# Reshaping a nanobody against a flavin reductase

The target is a flavin reductase from bacteria of the order Eubacteriales.

Target sequence: MDLKRLGQISDSFNLQMPKGVFLSARDEDKDNVMTIGWGSIGVMWGKPVLTVVVRYSRYTAELLKNSDVFTVSVPKAGDMKEELRICGKVSGRDMDKFEKAGLTKAQGRTVNAPVILGCETQFECKILYRQSMEPNLLDGEIDKRHYTDHDYHVFYIGEIVDCY

The binder is a nanobody, which starts as: QVQLVETGGGLVQPGGSLKLSCAASGSTISSFSLGWYRQAPGKQRELVATMQESGFADSEDSVKGRFTISRDNAKNTVYLQMNSLKPEDTAVYYCNAEREERDGLDYWGQGTQVTVSS

Here is the predicted structure of the unmutated complex.
């Protein structure tokens, strides 16, 4: 993916991310989707990258221990609100979240993870780096506001290997 | 175990305002998806407003522009600011919290009555 294309698609990512996008992952025959509202898109190591964060306690974090890919599916603005709500509330450990939310998944065309059909933009990513948050390095107000239960996030920095 | 307790309900005149509070104990709300629901007599419980774990908040069309969900993580409390109240807003209001992908359980408060009448 070239950097000119990255600049052209960053608007839809940045406008929708605070309202929710879908993060999907797969470990062998298990897959899951969750709603995320935090992340970034940019350049690291001379590559187009997408950074997502997942709390330690989440099922998706377990899947990502054994996988080196993920996808991010970006809904069209104002679309899929109920699907985003469901995927942000229910656990994928005990149910098929794709079925529960009425989502149509497809196999990623480049990485071995699902994508959500009907979304405006698909990002298929290969993880280049992952890092559990170090609480001692965190801004004190952010720690106090978001991590009083010590359920910190893991950062996943993925190269965007396909975007459509 | 998470416990949720709603307060702030009461009788209010049409056009008035009310602020509901939902105090949580047993865990912090910072990692929860939050919601306010309401149930009028003889009707099904309906969603009123949501806040994703990320902090993104939205209100349902019937109350959009009039009701706002918010939270104060330091006080472990979620709020519903209700403005321009109408008789059709009369209902028991419930606070809801769920931690995505860990417990699979919804936590609900006992509800607080809101009555809009002249």
């Amino acid at each position: 993916m070239d950097l000119k294309r990255l600049g052209q698609i960053s608007d839809s990512f940045n406008l929708q991310m605070p309202k929710g996008v879908f993060l999907s992952a797969r470990d062998e025959d298990k897959d899951n989707v969750m709603t995320i509202g935090w992340g970034s898109i940019g350049v690291m190591w001379g590559k187009p990258v997408l950074t997502v964060v997942v709390r330690y306690s989440r099922y998706t974090a377990e899947l990502l221990k054994n996988s080196d890919v993920f996808t991010v599916s970006v809904p069209k603005a104002g679309d899929m609100k109920e699907e985003l709500r469901i995927c942000g509330k229910v656990s994928g450990r005990d149910m098929d979240k794709f079925e529960k939310a009425g989502l149509t998944k497809a196999q990623g065309r480049t990485v071995n993870a699902p994508v959500i059909l009907g979304c405006e933009t698909q990002f298929e990513c290969k993880i280049l780096y992952r890092q559990s948050m170090e609480p001692n390095l965190l801004d004190g107000e952010i720690d106090k506001r978001h991590y009083t239960d010590h359920d910190y996030h893991v950062f996943y920095i993925g190269e965007i290997v396909d975007c459509y | 175990q998470v416990q949720l307790v709603e307060t702030g309900g009461g009788l209010v005149q049409p056009g008035g305002s009310l602020k509901l509070s939902c105090a949580a104990s047993g865990s912090t709300i910072s990692s929860f998806s939050l919601g306010w629901y309401r149930q009028a007599p003889g009707k099904q419980r309906e969603l009123v407003a949501t806040m994703q774990e990320s902090g993104f908040a939205d209100s349902e069309d019937s109350v959009k522009g009039r009701f706002t969900i918010s939270r104060d993580n330091a006080k472990n409390t979620v709020y519903l600011q209700m403005n321009s109240l109408k008789p059709e807003d009369t209902a028991v209001y419930y606070c809801n919290a769920e931690r995505e992908e860990r417990d699979g359980l919804d936590y609900w408060g006992q509800g607080t009555q809101v009555t809009v009448s002249s």

The site on the target spans helices, strands and loops. It includes a basic stretch carrying Lys81, Arg85, Lys89 and Arg93, a patch formed by Pro18 to Gly20 and Thr35 to Trp38, the pair Arg55 and Arg58, and a polar segment from Arg145 to Asp151.

Residues are numbered sequentially along each chain, without an antibody numbering scheme. Each mutant is compared with the parent, meaning the best design so far, and every change is in the binder. All structures and binding outcomes here come from computational prediction, not from measurement.

## 1. Glu101Ser and Asp103Gly

In CDR3, Glu101 rests against target Arg58 and Tyr59, and its backbone hydrogen-bonds to Arg93. Asp103 has no lasting contact. With these changes, predicted affinity increases over the starting design, and the mutant becomes the parent.

Ser101 only grazes the target, but the Gly103 backbone bonds to target Asp94, and binder Glu100 gains a bond to the backbone of target Tyr59. Removing negative charge near Asp94 may help the loop settle, though neither change is tested alone.

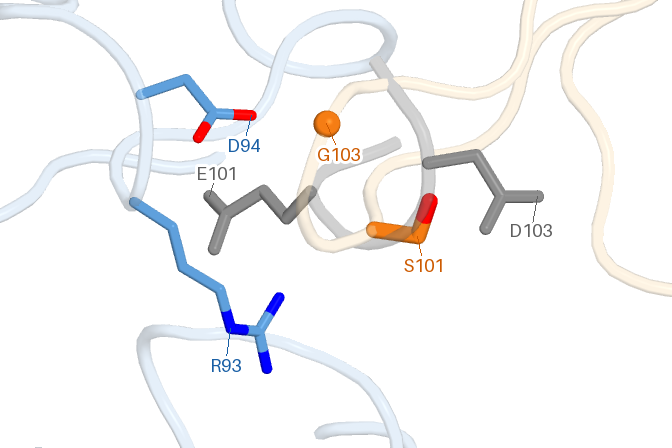
Glu101Ser and Asp103Gly near target Arg93 and Asp94, with the old binder laid onto the new pose, old side chains in gray, new ones in orange and target residues in blue. Here and below, any dashes link polar atoms that lie close in one sampled model; the text follows the consensus of the predictions, so the two can differ.

## 2. Thr50Ser and Ser101Asp

Thr50 in CDR2 brushes target Arg85, while Ser101 skims target Ser91, Arg93 and Asp94. The mutant complex is predicted to be about as tight as that of the parent, which stays.

Ser50 remains at the fringe of Arg85. Asp101 leans on target Ser57, while binder Glu100 trades target Tyr59 for Lys89. The gains and losses may simply cancel.

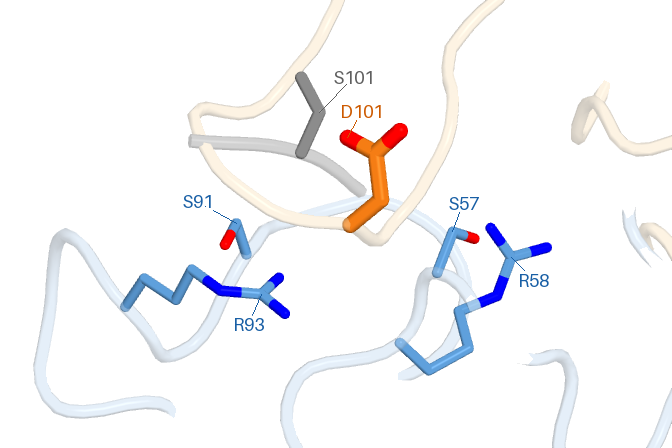
Ser101Asp with target Ser57, Arg58, Ser91 and Arg93.

## 3. Thr28Ser, Gln52Met and Ser54Tyr

Thr28 in CDR1 hydrogen-bonds to target Thr148. In CDR2, Gln52 bonds to the backbone of target Lys19, and Ser54 sits against target Gly37 and Trp38. Altering all three tightens the predicted grip, and the changes carry forward.

Tyr54 spreads over target Lys19, Gly20 and Thr35 through Trp38, and takes over the bond to the Lys19 backbone. Met52 lies along target Arg85, Gly88 and Lys89, where the hydrocarbon stems of the basic side chains suit a flexible, nonpolar partner. Ser28 keeps the Thr148 bond. Fuller packing by CDR2 is a plausible reason for the joint gain.

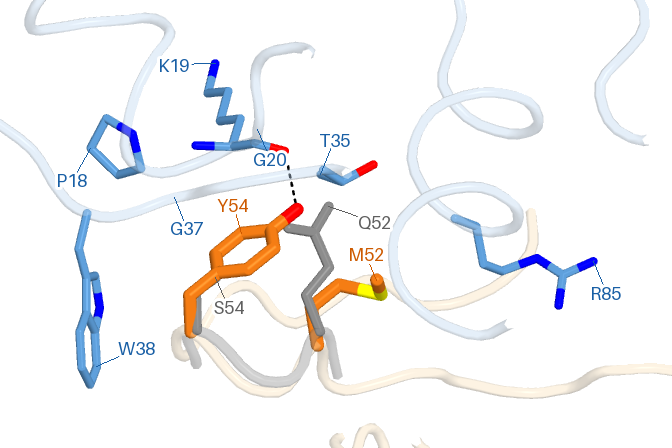
Ser54Tyr and Gln52Met with target Lys19, Gly20, Thr35, Trp38 and Arg85.

## 4. Ser33Gly and Gly104Asp

Ser33 in CDR1 contacts target Lys89, and Gly104 in CDR3 just reaches target Asp94. Computed affinity after these changes stands level with that of the parent, so neither is kept.

Gly33 has less contact with Lys89, and Asp104 only brushes target Ser91. Neither position seems to bear much load.

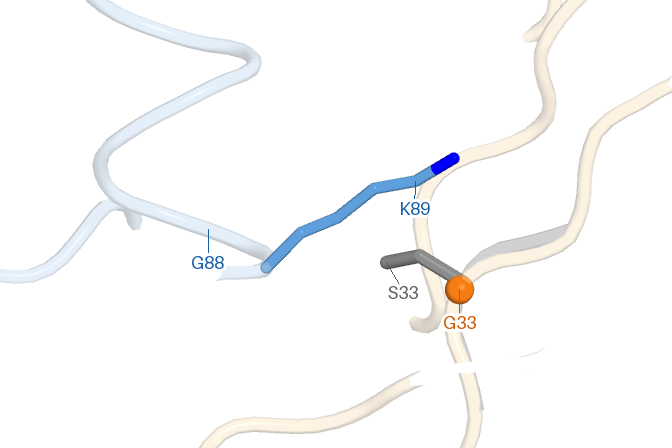
Ser33Gly beside target Gly88 and Lys89.

## 5. Glu53Trp, Arg99Glu and Ser101Thr

Glu53 in CDR2 forms a salt bridge with target Arg55. Arg99 in CDR3 pairs with target Asp149 and Asp151, though it also lies near the positive Arg58. Ser101 touches target Ser57 and bonds through its backbone to Arg93. This mutant is predicted to bind far less avidly than the parent and is dropped.

The prediction cannot place the binder reliably, so there are no new contacts to read. Removing the charge at 53 and reversing it at 99 probably undoes the parent's charge pairing.

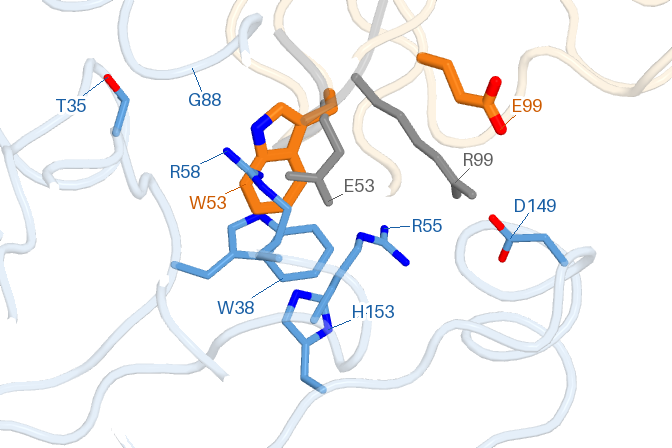
Glu53Trp and Arg99Glu with target Trp38, Arg55, Arg58 and Asp149.

## 6. Ser31Met, Glu53Asn and Glu98Asp

Ser31 in CDR1 nestles against target Arg55 and Asp151 and hydrogen-bonds to Asp149 and Arg58. Glu53 pairs with target Arg55, and Glu98 in CDR3 lies against target Lys89. Predicted affinity decreases sharply, and the parent stays.

Met31 touches Asp149 without the hydrogen bond, neutral Asn53 loses the salt bridge, and Asp98 still meets Lys89. Binder Ser28 and Ser30 also lose contacts around target Thr148. A bulkier residue 31 may displace CDR1, compounding the loss of charge at 53.

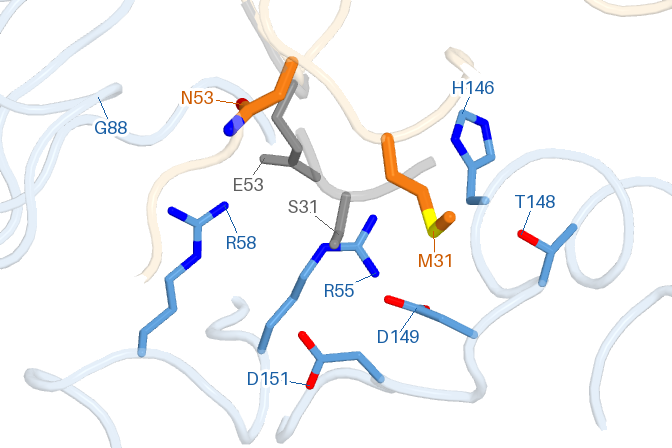
Ser31Met and Glu53Asn with target Arg55, Arg58, Thr148 and Asp149.

## 7. Ser101Gly and Gly103Thr

Ser101 contacts target Ser57 and Arg93, while Gly103 now only skims target Asp94. The resulting complex is expected to be about as tight as the parent's, and the changes are left behind.

Gly101 makes a backbone bond to target Ser91, and Thr103 grazes target Arg93 and Asp94. Exchanging one backbone bond for another appears to cost little here.

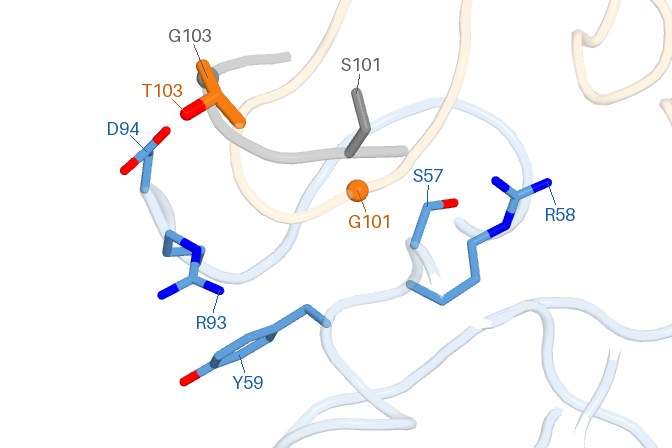
Ser101Gly and Gly103Thr with target Ser57, Arg93 and Asp94.

## 8. Met52Pro and Phe56His

Met52 lies across target Arg85, Gly88 and Lys89, and its CDR2 neighbor Phe56 rests on target Lys19. These changes greatly loosen the modelled grip, so the parent is retained.

Pro52 makes no sustained contact, His56 scarcely reaches target Pro18 and Lys19, and binder Tyr54 loses its bond to the Lys19 backbone. Proline lacks methionine's reach and may distort the loop, while histidine offers a smaller, more polar ring than phenylalanine.

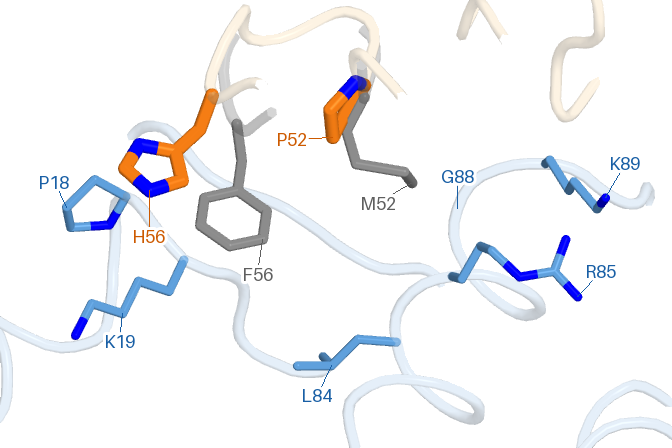
Met52Pro and Phe56His with target Pro18, Lys19, Arg85, Gly88 and Lys89.

## 9. Ser30Thr, Thr50Asp and Glu98Val

Ser30 in CDR1 touches target His146 and bonds to Thr148 and Asp149. Thr50 rests on target Arg85, and Glu98 on target Lys89. Predicted affinity after these changes stands above that of the parent, and this mutant takes its place.

Asp50 forms salt bridges with Arg85 and Lys89. Val98 preserves the packing against Lys89, and Thr30 keeps the His146 and Thr148 contacts but not the Asp149 bond. The new charge pairing is an appealing explanation, although its share of the gain is not isolated.

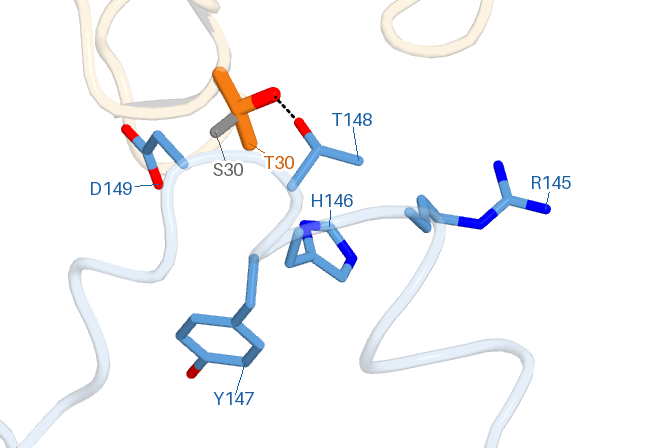
Ser30Thr beside the target segment from Arg145 to Asp149.

## 10. Phe32Tyr and Arg102Glu

Phe32 in CDR1 has no persistent target contact, and Arg102 in CDR3 only brushes target Arg93. This mutant is predicted to bind more avidly than the parent, and both changes carry forward.

Neither new residue holds on to the target, so direct contacts do not explain the result. Elsewhere, binder Glu100 gains a bond to target Ser91, and binder Arg99 no longer sits close to target Arg58. A more negative CDR3 may suit this basic surface at a distance.

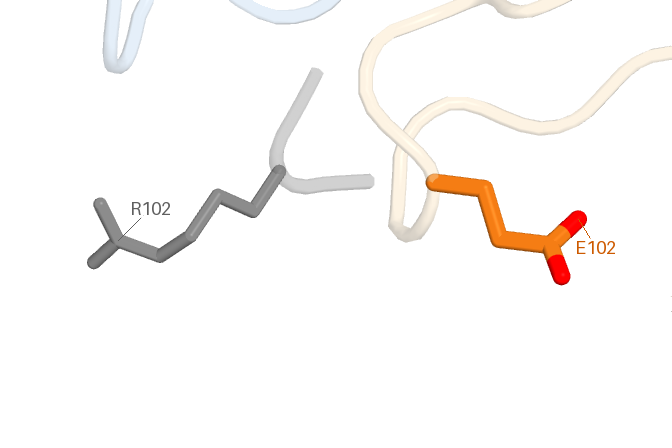
Arg102Glu, with the old binder laid onto the new pose and no target residue near enough to draw.

## 11. Ser31Arg, Val98Asp and Glu100Phe

Ser31 contacts target Arg55 and Asp149, and Val98 meets target Lys89. Glu100 in CDR3 fits among target Arg58, Val90 and Ser91, hydrogen-bonds to Ser91 and the backbones of Tyr59 and Lys89, and pairs with Arg93. Computed affinity decreases steeply, and the mutant is set aside.

Phe100 touches Lys89 and Val90 but makes none of those polar links, and Asp98 nearly loses Lys89. Arg31 gains salt bridges to target Asp149 and Asp151, yet brings positive charge near Arg55, while binder Ser28 and Thr30 lose their bonds to target Thr148. The new bridges apparently cannot offset the disruption in both loops.

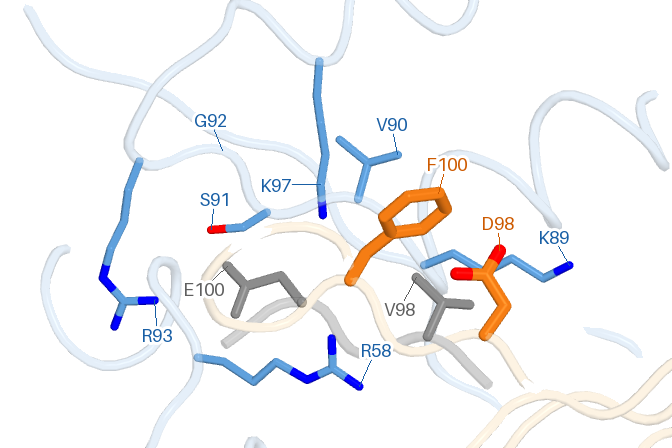
Glu100Phe and Val98Asp with target Arg58, Lys89, Val90, Ser91 and Arg93.

## 12. Ser31Thr, Phe56Thr and Glu100Asp

Ser31 bonds to target Asp149, Phe56 covers target Lys19, and Glu100 links target Tyr59 with the stretch from Lys89 to Arg93. The mutant complex is predicted to be much looser, so the parent stays.

Thr31 keeps its bond. Thr56 bonds to the backbone of target Pro18, but binder Tyr54 lets go of Lys19. Asp100 pairs with target Lys97 instead of Arg93 and loses the glutamate's hydrogen bonds. This suggests that length matters at 100 as well as charge, though the missing ring at 56 may also count.

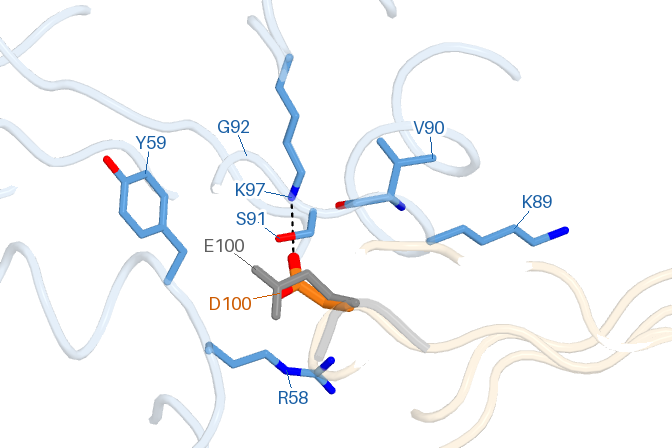
Glu100Asp with target Arg58, Tyr59, Ser91 and Lys97.

## 13. Tyr54Ser and Glu100Tyr

Tyr54 covers the target patch around Lys19 and Gly37, while Glu100 holds its polar network, including target Ser91 and Arg93. Replacing them loosens the predicted grip a great deal, and neither change is kept.

Ser54 retains only target Gly37 and Trp38. Tyr100 preserves the packing and the bond to target Tyr59, but lacks the Ser91 bond and the salt bridge. Binder Met52 loses its packing too. Both changes plausibly weaken the interface.

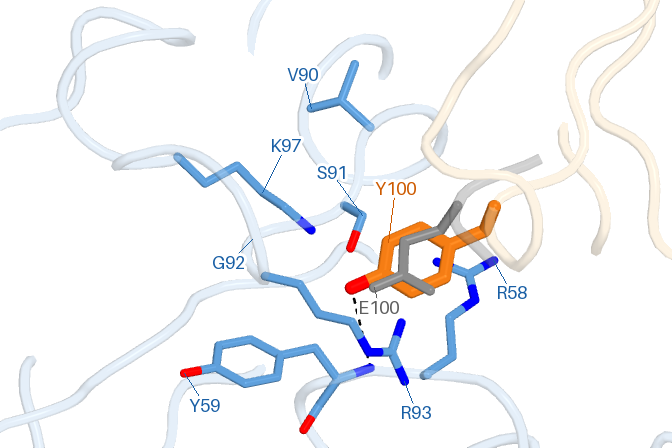
Glu100Tyr with target Arg58, Tyr59, Val90, Ser91 and Arg93.

## 14. Asp50Asn, Tyr54Gly and Phe56Trp

Asp50 pairs with target Arg85 and Lys89, Tyr54 spans target Lys19 and Thr35 to Trp38, and Phe56 also touches Lys19. Expected affinity after these changes stands far below that of the parent, which remains.

Asn50 merely grazes Arg85, and Gly54 keeps only a backbone bond to Trp38. Trp56 covers target Pro18 as well as Lys19, but that seems too little to repay the lost charge and tyrosine ring.

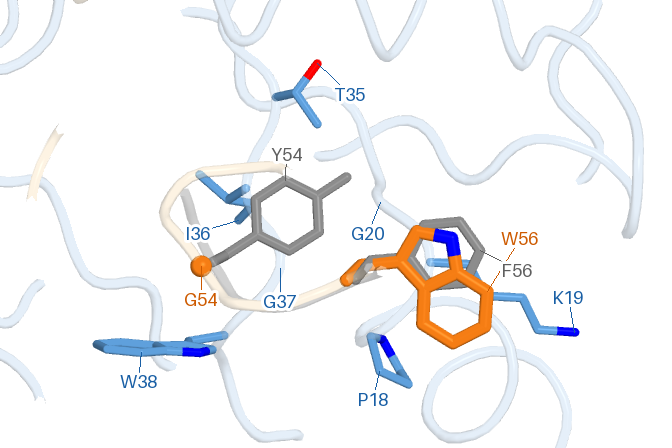
Tyr54Gly and Phe56Trp with target Pro18 to Gly20 and Thr35 to Trp38.

## 15. Met52Val and Glu53Tyr

Met52 rests along target Arg85, Gly88 and Lys89, and Glu53 forms salt bridges with target Arg55 and Arg58. This mutant is expected to bind much less avidly than the parent and is not kept.

Val52 has no stable contact, presumably because it is too short. Tyr53 hydrogen-bonds to Arg58 and the backbone of target Thr35, but offers no charge. Binder Asp50 also loses target Lys89, and binder Tyr54 loses target Lys19, suggesting that CDR2 fits as a unit.

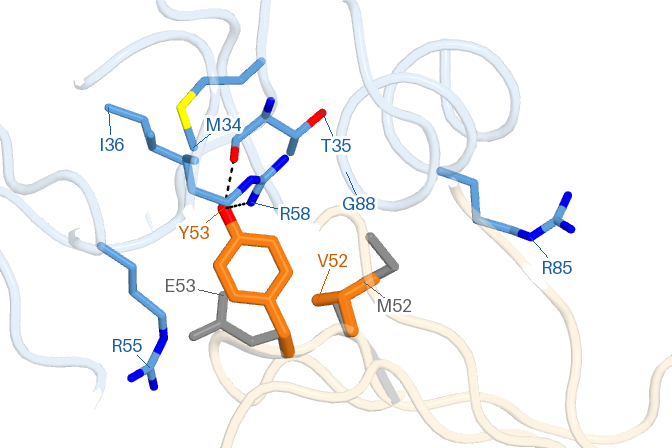
Glu53Tyr and Met52Val with target Thr35, Arg55, Arg58, Arg85 and Gly88.

## The final design

The best design is mutant 10, which has a confidently modelled interface and is predicted to bind far better than the start. It carries Thr28Ser, Ser30Thr, Phe32Tyr, Thr50Asp, Gln52Met, Ser54Tyr, Glu98Val, Glu101Ser, Arg102Glu and Asp103Gly.

Final sequence: QVQLVETGGGLVQPGGSLKLSCAASGSSITSYSLGWYRQAPGKQRELVADMMEYGFADSEDSVKGRFTISRDNAKNTVYLQMNSLKPEDTAVYYCNAVRESEGGLDYWGQGTQVTVSS

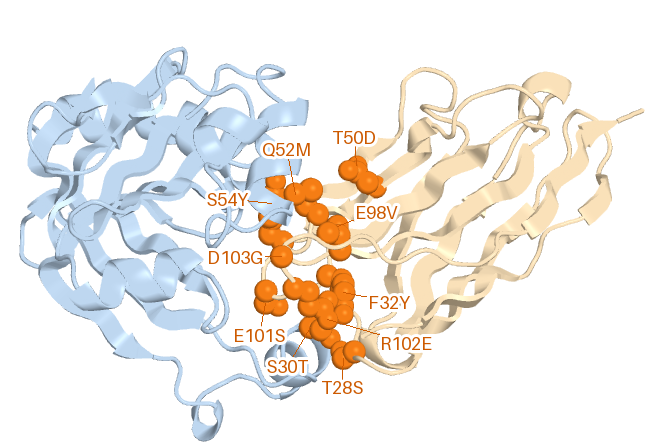
The whole final complex, with the target in pale blue, the binder in pale orange and side chains that differ from the start as orange spheres.

## What this target wants from a binder

Because the changes come in groups, the preferences at single positions are inferences.

The predictions favor acidic side chains that reach the target's basic ones: Asp50 for target Arg85 and Lys89, Glu53 for target Arg55 and Arg58, and Glu100 for target Arg93 and the hydrogen-bonding groups nearby. They also favor broad packing by CDR2, with a long, flexible methionine at 52, a tyrosine at 54 and a hydrophobic ring at 56.

In CDR1, small hydroxyl-bearing residues at 28, 30 and 31 suit target Thr148 and Asp149. Valine at 98 appears sufficient against target Lys89, and binder positions 33, 101, 103 and 104 look comparatively forgiving.

The predictions argue against bulk at 31, short side chains at 52, losing the ring at 54, neutralizing 50 or 53, and replacing Glu100, even with aspartate. Negative charge needs placing with care, since the target has acidic residues of its own: with Asp149 and Asp151 nearby, binder Arg99 is probably best left positive.